Tuning an antibody Fv against a helix-loop-helix patch on a DNA-binding protein

A histidine near the end of a helix is the landmark of this site on the target, a DNA-binding protein. An arginine sits a turn before it, and a glycine-containing loop leads on to a second helix carrying a glutamate. Every structure and binding effect described here was computed, and none was measured.

Target: MTVNRKELARRIAHTGGYNIGDVERILEIYEDVVVTALLSGEEIKHGKLHKIILQELPVKKAFDGLNKKYFVREAKRVPKYKPLTRITDIELPAKEE

Starting Fv: VH: QVQLQQSGAELVKPGASVKLSCKASGYTFTMYGIYWVKQRPGQGLEWIGEIAILFDIKNFNEKFKSKATLTVDKSSSTAYMQLSSLTSEDSAVYYCTRVGGEDYWGQGTLVTVSA VL: DIQMTQSPASLSVSVGETVTITCRASENVNGYLAWYQQKQGKSPQLLVYAADNLADGVPSRFSGSGSGTQYSLKINSLQSEDFGSYYCQHEYRFPTTFGGGTKLEIK

This is the structural model for those sequences.
């Protein structure tokens, strides 16, 4: 089972005693707020679950296989997820075959 | 394995109170809600109220707000519903249900209110 | 409170037929709608959650659909074990009310 945003909203609502509609709206806003912060060059730390950092990718000579040419890829920053302790401490038994 | 084991049938007199139990196992008790449902013989399902256990938050159907009291004992992973001032209209099967993931239902407790 | 109007109240059909049960909410419940099956003398069992997701172990002949205020449960190629009562429930906000039920009987 994959837990999507609607199911997350449902679970949060029943854990905390909230209306599901309100929780779903908050989670939708959360997605937008996180993206907006990253686009402005800010990083995210979400408690002990994870952080999102902006990783520097340096100038690199790259090969365009379609045109069989080298080109210079400019330096850029890309978001990267880093798990924190509440995630890294999770161990599950192996799946049965 | 998730299980909700409800207490046995009750035969009670009008005006008395009864406390029904719902013992949960197989999951993290505090991370889910439990709600209660009434079903009179041959009738549909009525939602009574829900307890969100982590922070002890309760929500009730207005019809049952003065009738039902919801509590939990976290140490025994048991939810309780007390019904007060019983009348013949309270004669029904009562279910407890875990919610906030896959739903699991208890087997039901029959309450019979008879003079 | 959100009112759930379920139809039909009862239905007499033969094995192998296709059945559709409908549920109308008095307000938008944004897909937070579940379907339950209840066999006589048993507790209800979840069939569909979030309008169109089958619960684990539910046969693929069951399907849910709908959005907003209108939702349906469809049973293709009805089997003898499918007879019983069916209920919808919204979970959009408290109180999370049930529909009046549909009794599905063998013709």
């Amino acid at each position: 089972m994959t837990v999507n945003r609607k199911e997350l909203a449902r679970r949060i609502a029943h854990t905390g005693g909230y209306n599901i509609g309100d929780v779903e709206r908050i989670l939708e806003i959360y997605e937008d707020v996180v993206v907006t912060a990253l686009l402005s060059g800010e990083e995210i730390k979400h408690g002990k679950l994870h952080k999102i950092i902006l990783q520097e990718l340096p100038v690199k000579k790259a090969f365009d296989g379609l045109n069989k040419k080298y080109f210079v890829r400019e330096a850029k920053r890309v978001p990267k997820y880093k798990p924190l302790t509440r995630i890294t401490d999770i161990e599950l038994p192996a799946k049965e075959e | 394995q998730v299980q909700l084991q409800q207490s046995g049938a009750e035969l009670v007199k009008p005006g008395a109170s009864v406390k029904l139990s719902c013992k949960a196992s197989g999951y993290t008790f505090t991370m889910y809600g439990i709600y209660w449902v009434k079903q009179r013989p041959g009738q549909g399902l009525e939602w009574i109220g829900e307890i969100a256990i982590l922070f002890d938050i309760k929500n009730f159907n207005e019809k049952f707000k003065s009738k039902a009291t919801l509590t939990v004992d976290k140490s025994s992973s048991t939810a309780y519903m007390q019904l007060s001032s019983l009348t013949s209209e309270d004669s029904a099967v009562y279910y407890c249900t875990r919610v906030g993931g896959e739903d699991y239902w208890g087997q039901g407790t029959l309450v019979t209110v008879s003079a | 409170d959100i009112q759930m109007t379920q139809s039909p109240a009862s239905l007499s059909v033969s094995v192998g037929e296709t059945v559709t049960i409908t549920c109308r909410a008095s307000e938008n419940v944004n897909g937070y709608l579940a379907w339950y099956q209840q066999k006589q003398g048993k507790s209800p069992q979840l069939l569909v959650y979030a309008a169109d997701n089958l619960a684990d172990g539910v046969p693929s002949r069951f399907s849910g659909s709908g959005s907003g205020t209108q939702y349906s449960l469809k049973i293709n190629s009805l089997q003898s074990e499918d007879f019983g009562s069916y209920y919808c429930q919204h979970e959009y906000r408290f109180p999370t009310t049930f529909g009046g039920g549909t009794k599905l009987e063998i013709k």

HC and LC mark the antibody's heavy and light chains, and residues without a prefix belong to the target. Numbering is sequential along each chain.

In the starting model, HC E50 hydrogen-bonded to that histidine, H14, while HC D103 and LC E91 formed salt bridges with R10. CDR-H2 lay against T15, G16 and G17, CDR-L3 followed the loop into the second helix, and CDR-L1 reached K6 and E24. Each mutant was made from the parent, meaning the best design up to that point.

1. HC A52→G + HC I57→R + HC D103→T. Predicted binding was stronger, and this became the parent. In CDR-H2, HC R57 hydrogen-bonded to the backbone of G16 and G17, which isoleucine's side chain cannot do, and packed on Y18. HC G33 and HC L54 gained backbone bonds to H14 and T15, perhaps because removing the methyl at HC 52 allowed a closer approach. The mutant tolerated losing the HC D103 salt bridge.

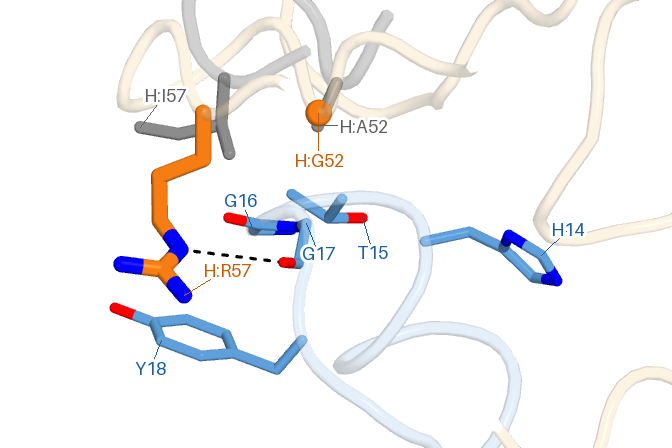
HC I57→R and HC A52→G beside H14 through Y18, with old side chains gray, new ones orange and target residues blue. Throughout, dashed lines are the polar contacts of just the one model drawn; the text follows the consensus of the predictions, so the two can differ.

2. HC F55→L + HC T103→R + LC Y32→L. The mutant underperformed in silico and was dropped. LC L32 still packed on K6 and I20 but lacked the tyrosine's hydrogen bonds to E24 and the K6 backbone. HC R103 also put a positive charge near R10, a likely repulsion. HC L55 kept the contact with Y18.

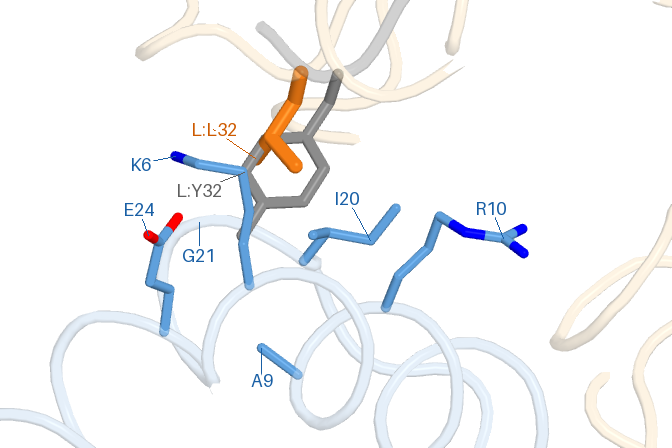
LC Y32→L with K6, R10, I20 and E24.

3. HC I34→M + HC L54→Y + HC D56→G. Predicted affinity increased, and all three swaps were carried forward. HC Y54 met T15 much as leucine had, and neither other position made steady contact. HC I53 gained a backbone bond to T15, while HC R57 lost its bond to G16. The contacts explain little here, though CDR-H2 may have settled differently.

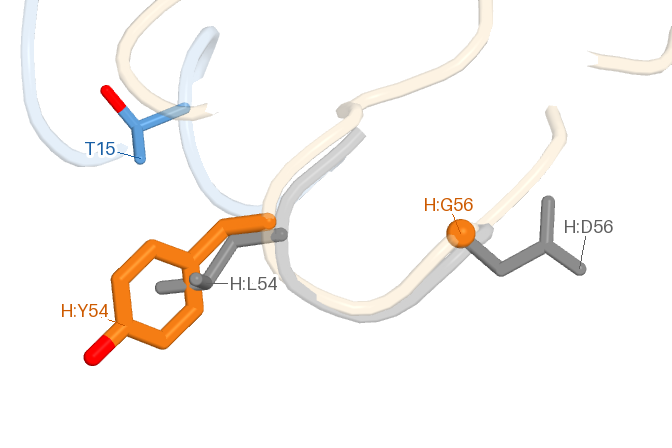
HC L54→Y and HC D56→G near T15.

4. HC R57→I + LC E91→D + LC F94→P. This ranked lower, so the parent stayed. HC I57 gave up the hydrogen bond to G17. Proline, which has no backbone NH, lost both the bond to N19 and the phenylalanine's packing on G17 and Y18. LC D91 still reached R10 and H14, making the weakened hold on the loop the likelier cause.

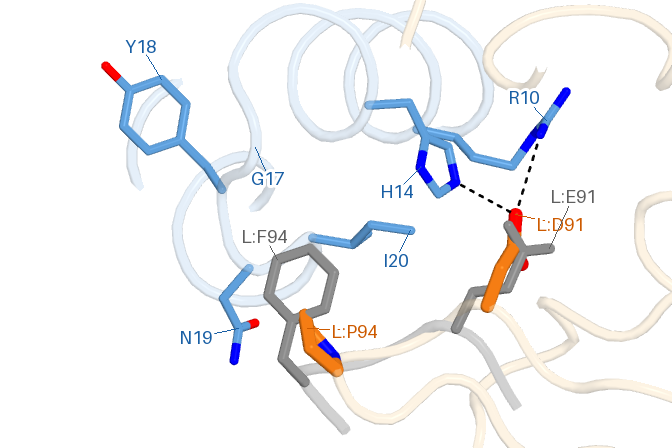
LC E91→D and LC F94→P with R10, H14 and G17 through I20.

5. LC N30→G + LC Y32→V + LC F94→M. Predicted binding was weaker, and the swaps were discarded. Both CDR-L1 positions lost their hydrogen bonds to E24, and valine touched only I20 where tyrosine had spanned both helices. LC M94 kept the backbone bond to N19 but no longer packed on G17 or Y18.

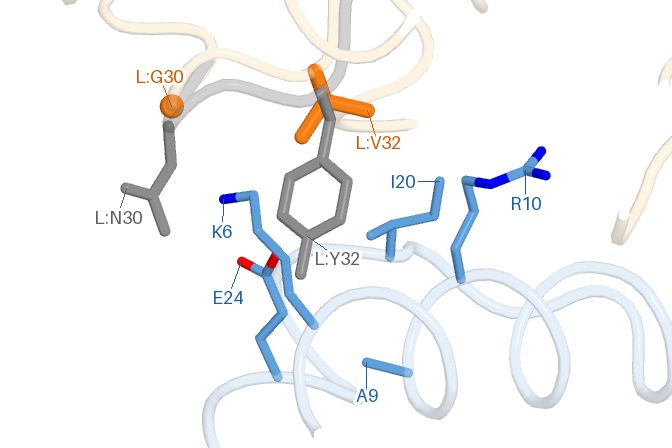
LC Y32→V and LC N30→G with K6, R10, I20 and E24.

6. HC G52→N + HC V99→K + LC Y32→Q + LC Y92→I. The mutant ranked far lower and was set aside. It could not be placed confidently on the target, so its contacts are unknown. It replaced tyrosines that had packed on the helices and put a charge where HC V99 had rested against H14, but the damage cannot be assigned to any one swap.

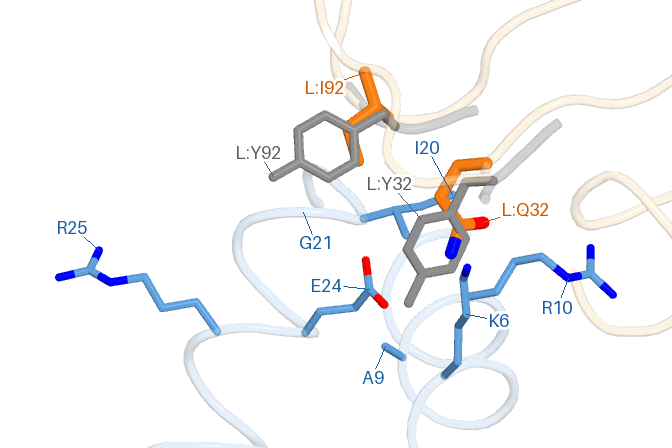
LC Y32→Q and LC Y92→I near K6, R10, I20, G21 and E24.

7. HC Y32→F + HC K58→A + LC R93→Y + LC T96→A. This combination outperformed the parent in silico and replaced it. LC Y93 packed on G21 as well as N19, plausibly because a flat ring fits well over glycine. Nearby, LC Y92 gained a hydrogen bond to E24 and LC E91 packed on I20, while HC Y35 met H14. The other swapped positions had little or no target contact, though indirect effects are possible.

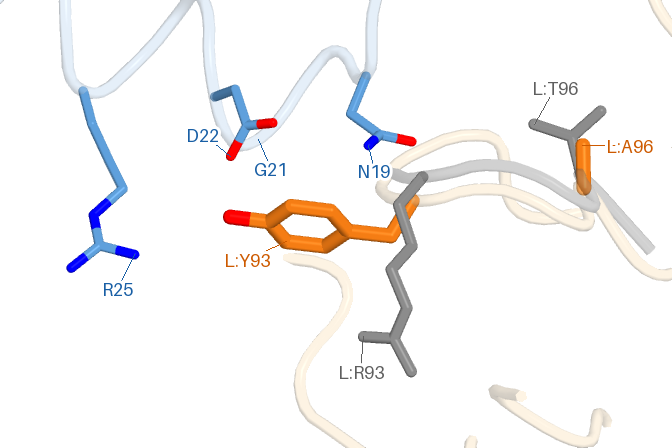
LC R93→Y and LC T96→A with N19, G21, D22 and R25.

8. HC V99→L + HC G101→E + LC Y93→T + LC F94→P. Predicted affinity decreased sharply, and the parent was kept. The CDR-H3 swaps preserved their contacts, with HC E101 gaining no salt bridge to R10. The clearer losses were in CDR-L3. LC T93 hydrogen-bonded to N19 but left G21, LC P94 only packed on N19, and LC Y92 lost its backbone bond to G21.

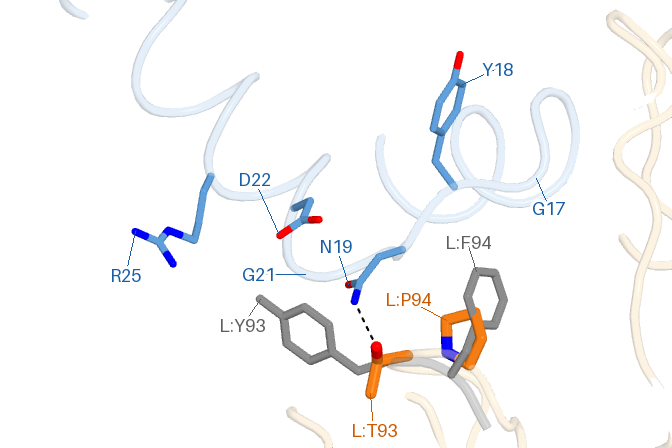
LC Y93→T and LC F94→P with G17 through N19 and G21.

9. HC Y54→D + LC Y93→H + LC F94→M. Predicted binding was much weaker, so none was retained. HC D54 hardly reached T15, and HC M31 and HC I53 also lost contacts there. A carboxylate may be a poor fit beside this helix end. LC H93 preserved the tyrosine's packing, whereas LC M94 lost G17.

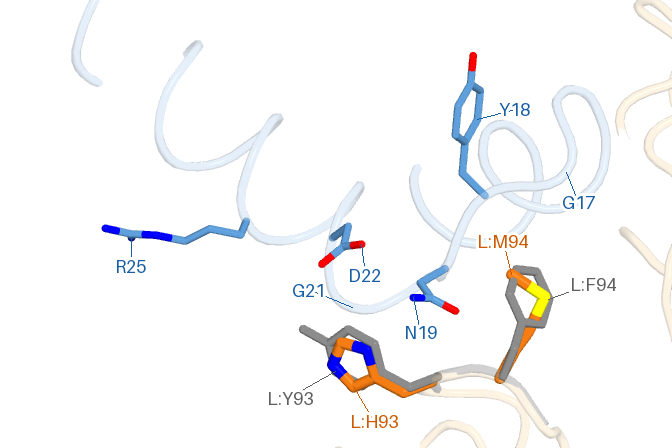
LC F94→M and LC Y93→H with G17 through N19 and G21.

10. HC Y35→R + HC I53→K + LC Y92→R. These swaps were predicted to destabilize the complex and were dropped. LC R92 formed a salt bridge with E24 but gave up packing on I20 and G21, and LC Y32 lost its bonds to K6 and E24. HC R35 only grazed H14, while HC K53 kept the backbone bond to T15. The new charge pair apparently did not cover the losses.

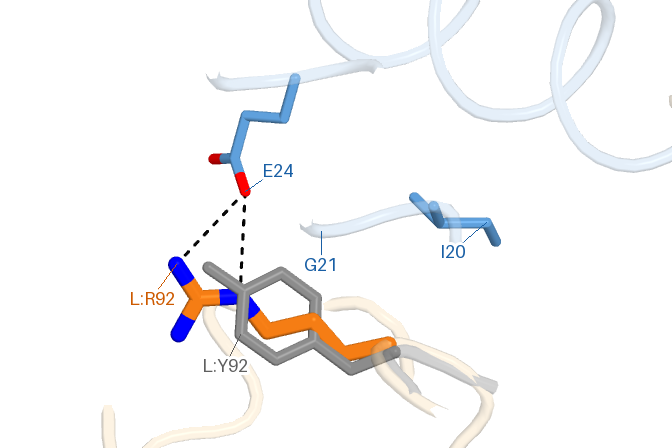
LC Y92→R with I20, G21 and E24.

11. HC I53→T + HC A58→P + LC Y93→R. The mutant ranked lower and went no further. Restoring arginine at LC 93 removed the G21 packing, and the LC Y92 bond to E24 went too. That mirrors mutant 7 and supports a role for the ring, although the HC swaps, whose contacts were unchanged, could also have contributed.

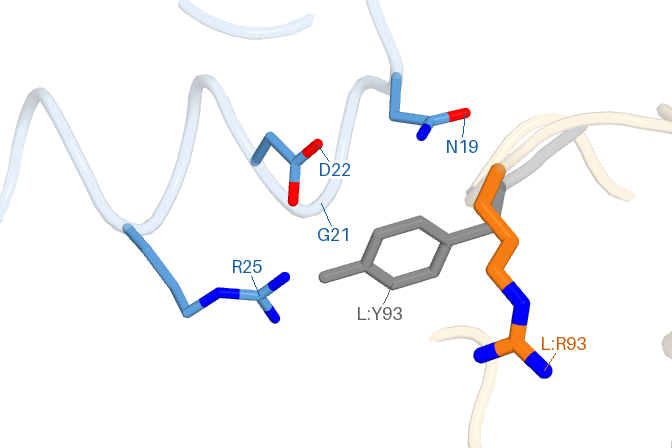
LC Y93→R with N19, G21, D22 and R25.

12. HC F32→N + HC R57→H + LC Y92→A. Predicted affinity decreased, leaving the parent in place. LC A92 kept the backbone bonds to I20 and G21 but lost the packing and the E24 bond, suggesting that the side chain matters too. HC H57 bonded to the G16 backbone and let go of G17 and Y18. HC 32 remained peripheral.

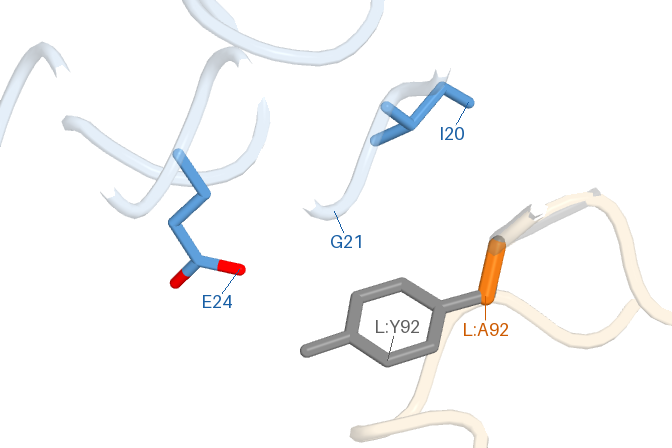
LC Y92→A with I20, G21 and E24.

13. HC Y54→S + HC R57→Y + LC F94→W. This underperformed by a wide margin in silico and was rejected. HC S54 and LC W94 kept their predecessors' contacts, but HC Y57 merely brushed G16. The bonds from HC R57 and HC N59 to G17 disappeared, as did the HC I53 bond to T15, pointing to a looser CDR-H2.

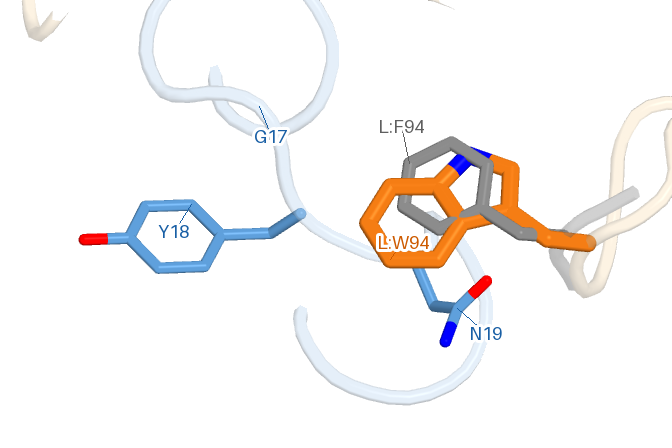
LC F94→W with G17, Y18 and N19.

14. HC Y35→R + HC G52→Y + LC Y49→H. Predicted binding was weaker, and the parent stood. HC Y52 added packing on H14, G16 and G17, yet HC E50 lost its bond to H14, and HC I53 and HC Y54 lost theirs to T15. The ring may have wedged the surfaces apart. HC R35 again made little contact with H14, and the framework position LC 49 stayed marginal.

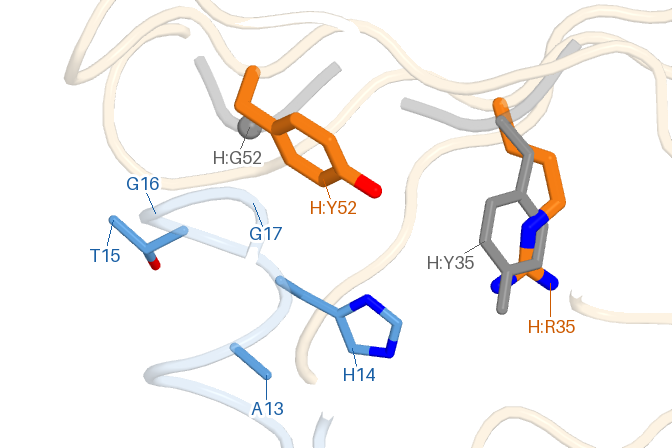
HC G52→Y and HC Y35→R with A13 through G17.

15. HC M31→L + HC Y54→T + HC G100→T + LC N30→Y. The mutant ranked far lower and was not kept. HC T54 added a hydrogen bond to T15 and HC T100 reached R11, but HC L31 stopped packing on T15. HC G33 and HC I53 lost their backbone bonds, and both LC 30 and LC Y92 lost their bonds to E24. Added bulk at HC 100 may have shifted the fit.

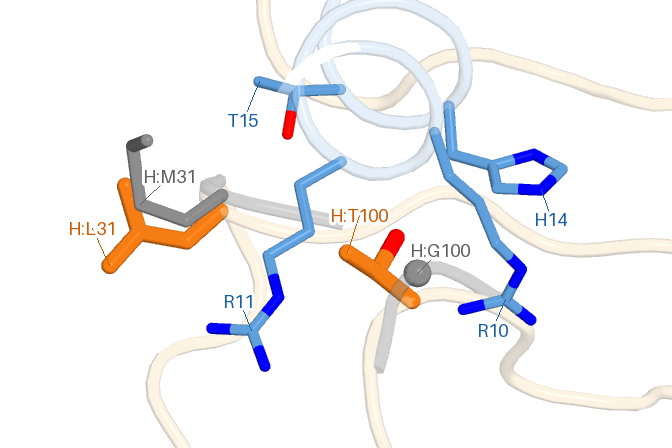
HC G100→T and HC M31→L with R10, R11, H14 and T15.

The best design was mutant 7, which also carried the swaps of mutants 1 and 3. It ranked far higher than the start and had a confidently predicted interface.

Final Fv: VH: QVQLQQSGAELVKPGASVKLSCKASGYTFTMFGMYWVKQRPGQGLEWIGEIGIYFGRANFNEKFKSKATLTVDKSSSTAYMQLSSLTSEDSAVYYCTRVGGETYWGQGTLVTVSA VL: DIQMTQSPASLSVSVGETVTITCRASENVNGYLAWYQQKQGKSPQLLVYAADNLADGVPSRFSGSGSGTQYSLKINSLQSEDFGSYYCQHEYYFPATFGGGTKLEIK

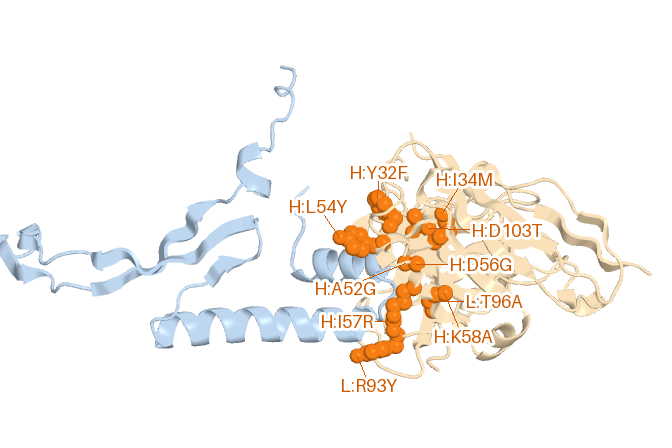
The whole final complex, with the target pale blue, the Fv pale orange and side chains that differ from the start as orange spheres.

The predictions favor a binder that lies close against the target's backbone from H14 to G21, though every swap was tested alongside others. On the HC side, that means backbone bonds to H14 and T15 from HC 33, 53 and 54, with glycine at HC 52 and tyrosine at HC 54. It also means a long hydrogen-bond donor, arginine, at HC 57 for G17. HC Y35, HC E50 and HC V99 surround H14, and LC E91 supplies the negative charge for R10.

On the LC side, the models favor aromatic rings. LC Y32 spans the helices, LC Y92 and LC Y93 cover I20, G21 and N19 between them, and LC F94 lies along the loop. E24 is served by neutral donors from LC N30, LC Y32 and LC Y92.

The predictions argue against bulk at HC 52, small polar or acidic residues at HC 54, arginine at HC 35 or HC 103, proline at LC 94, and trading these LC rings for smaller or charged side chains.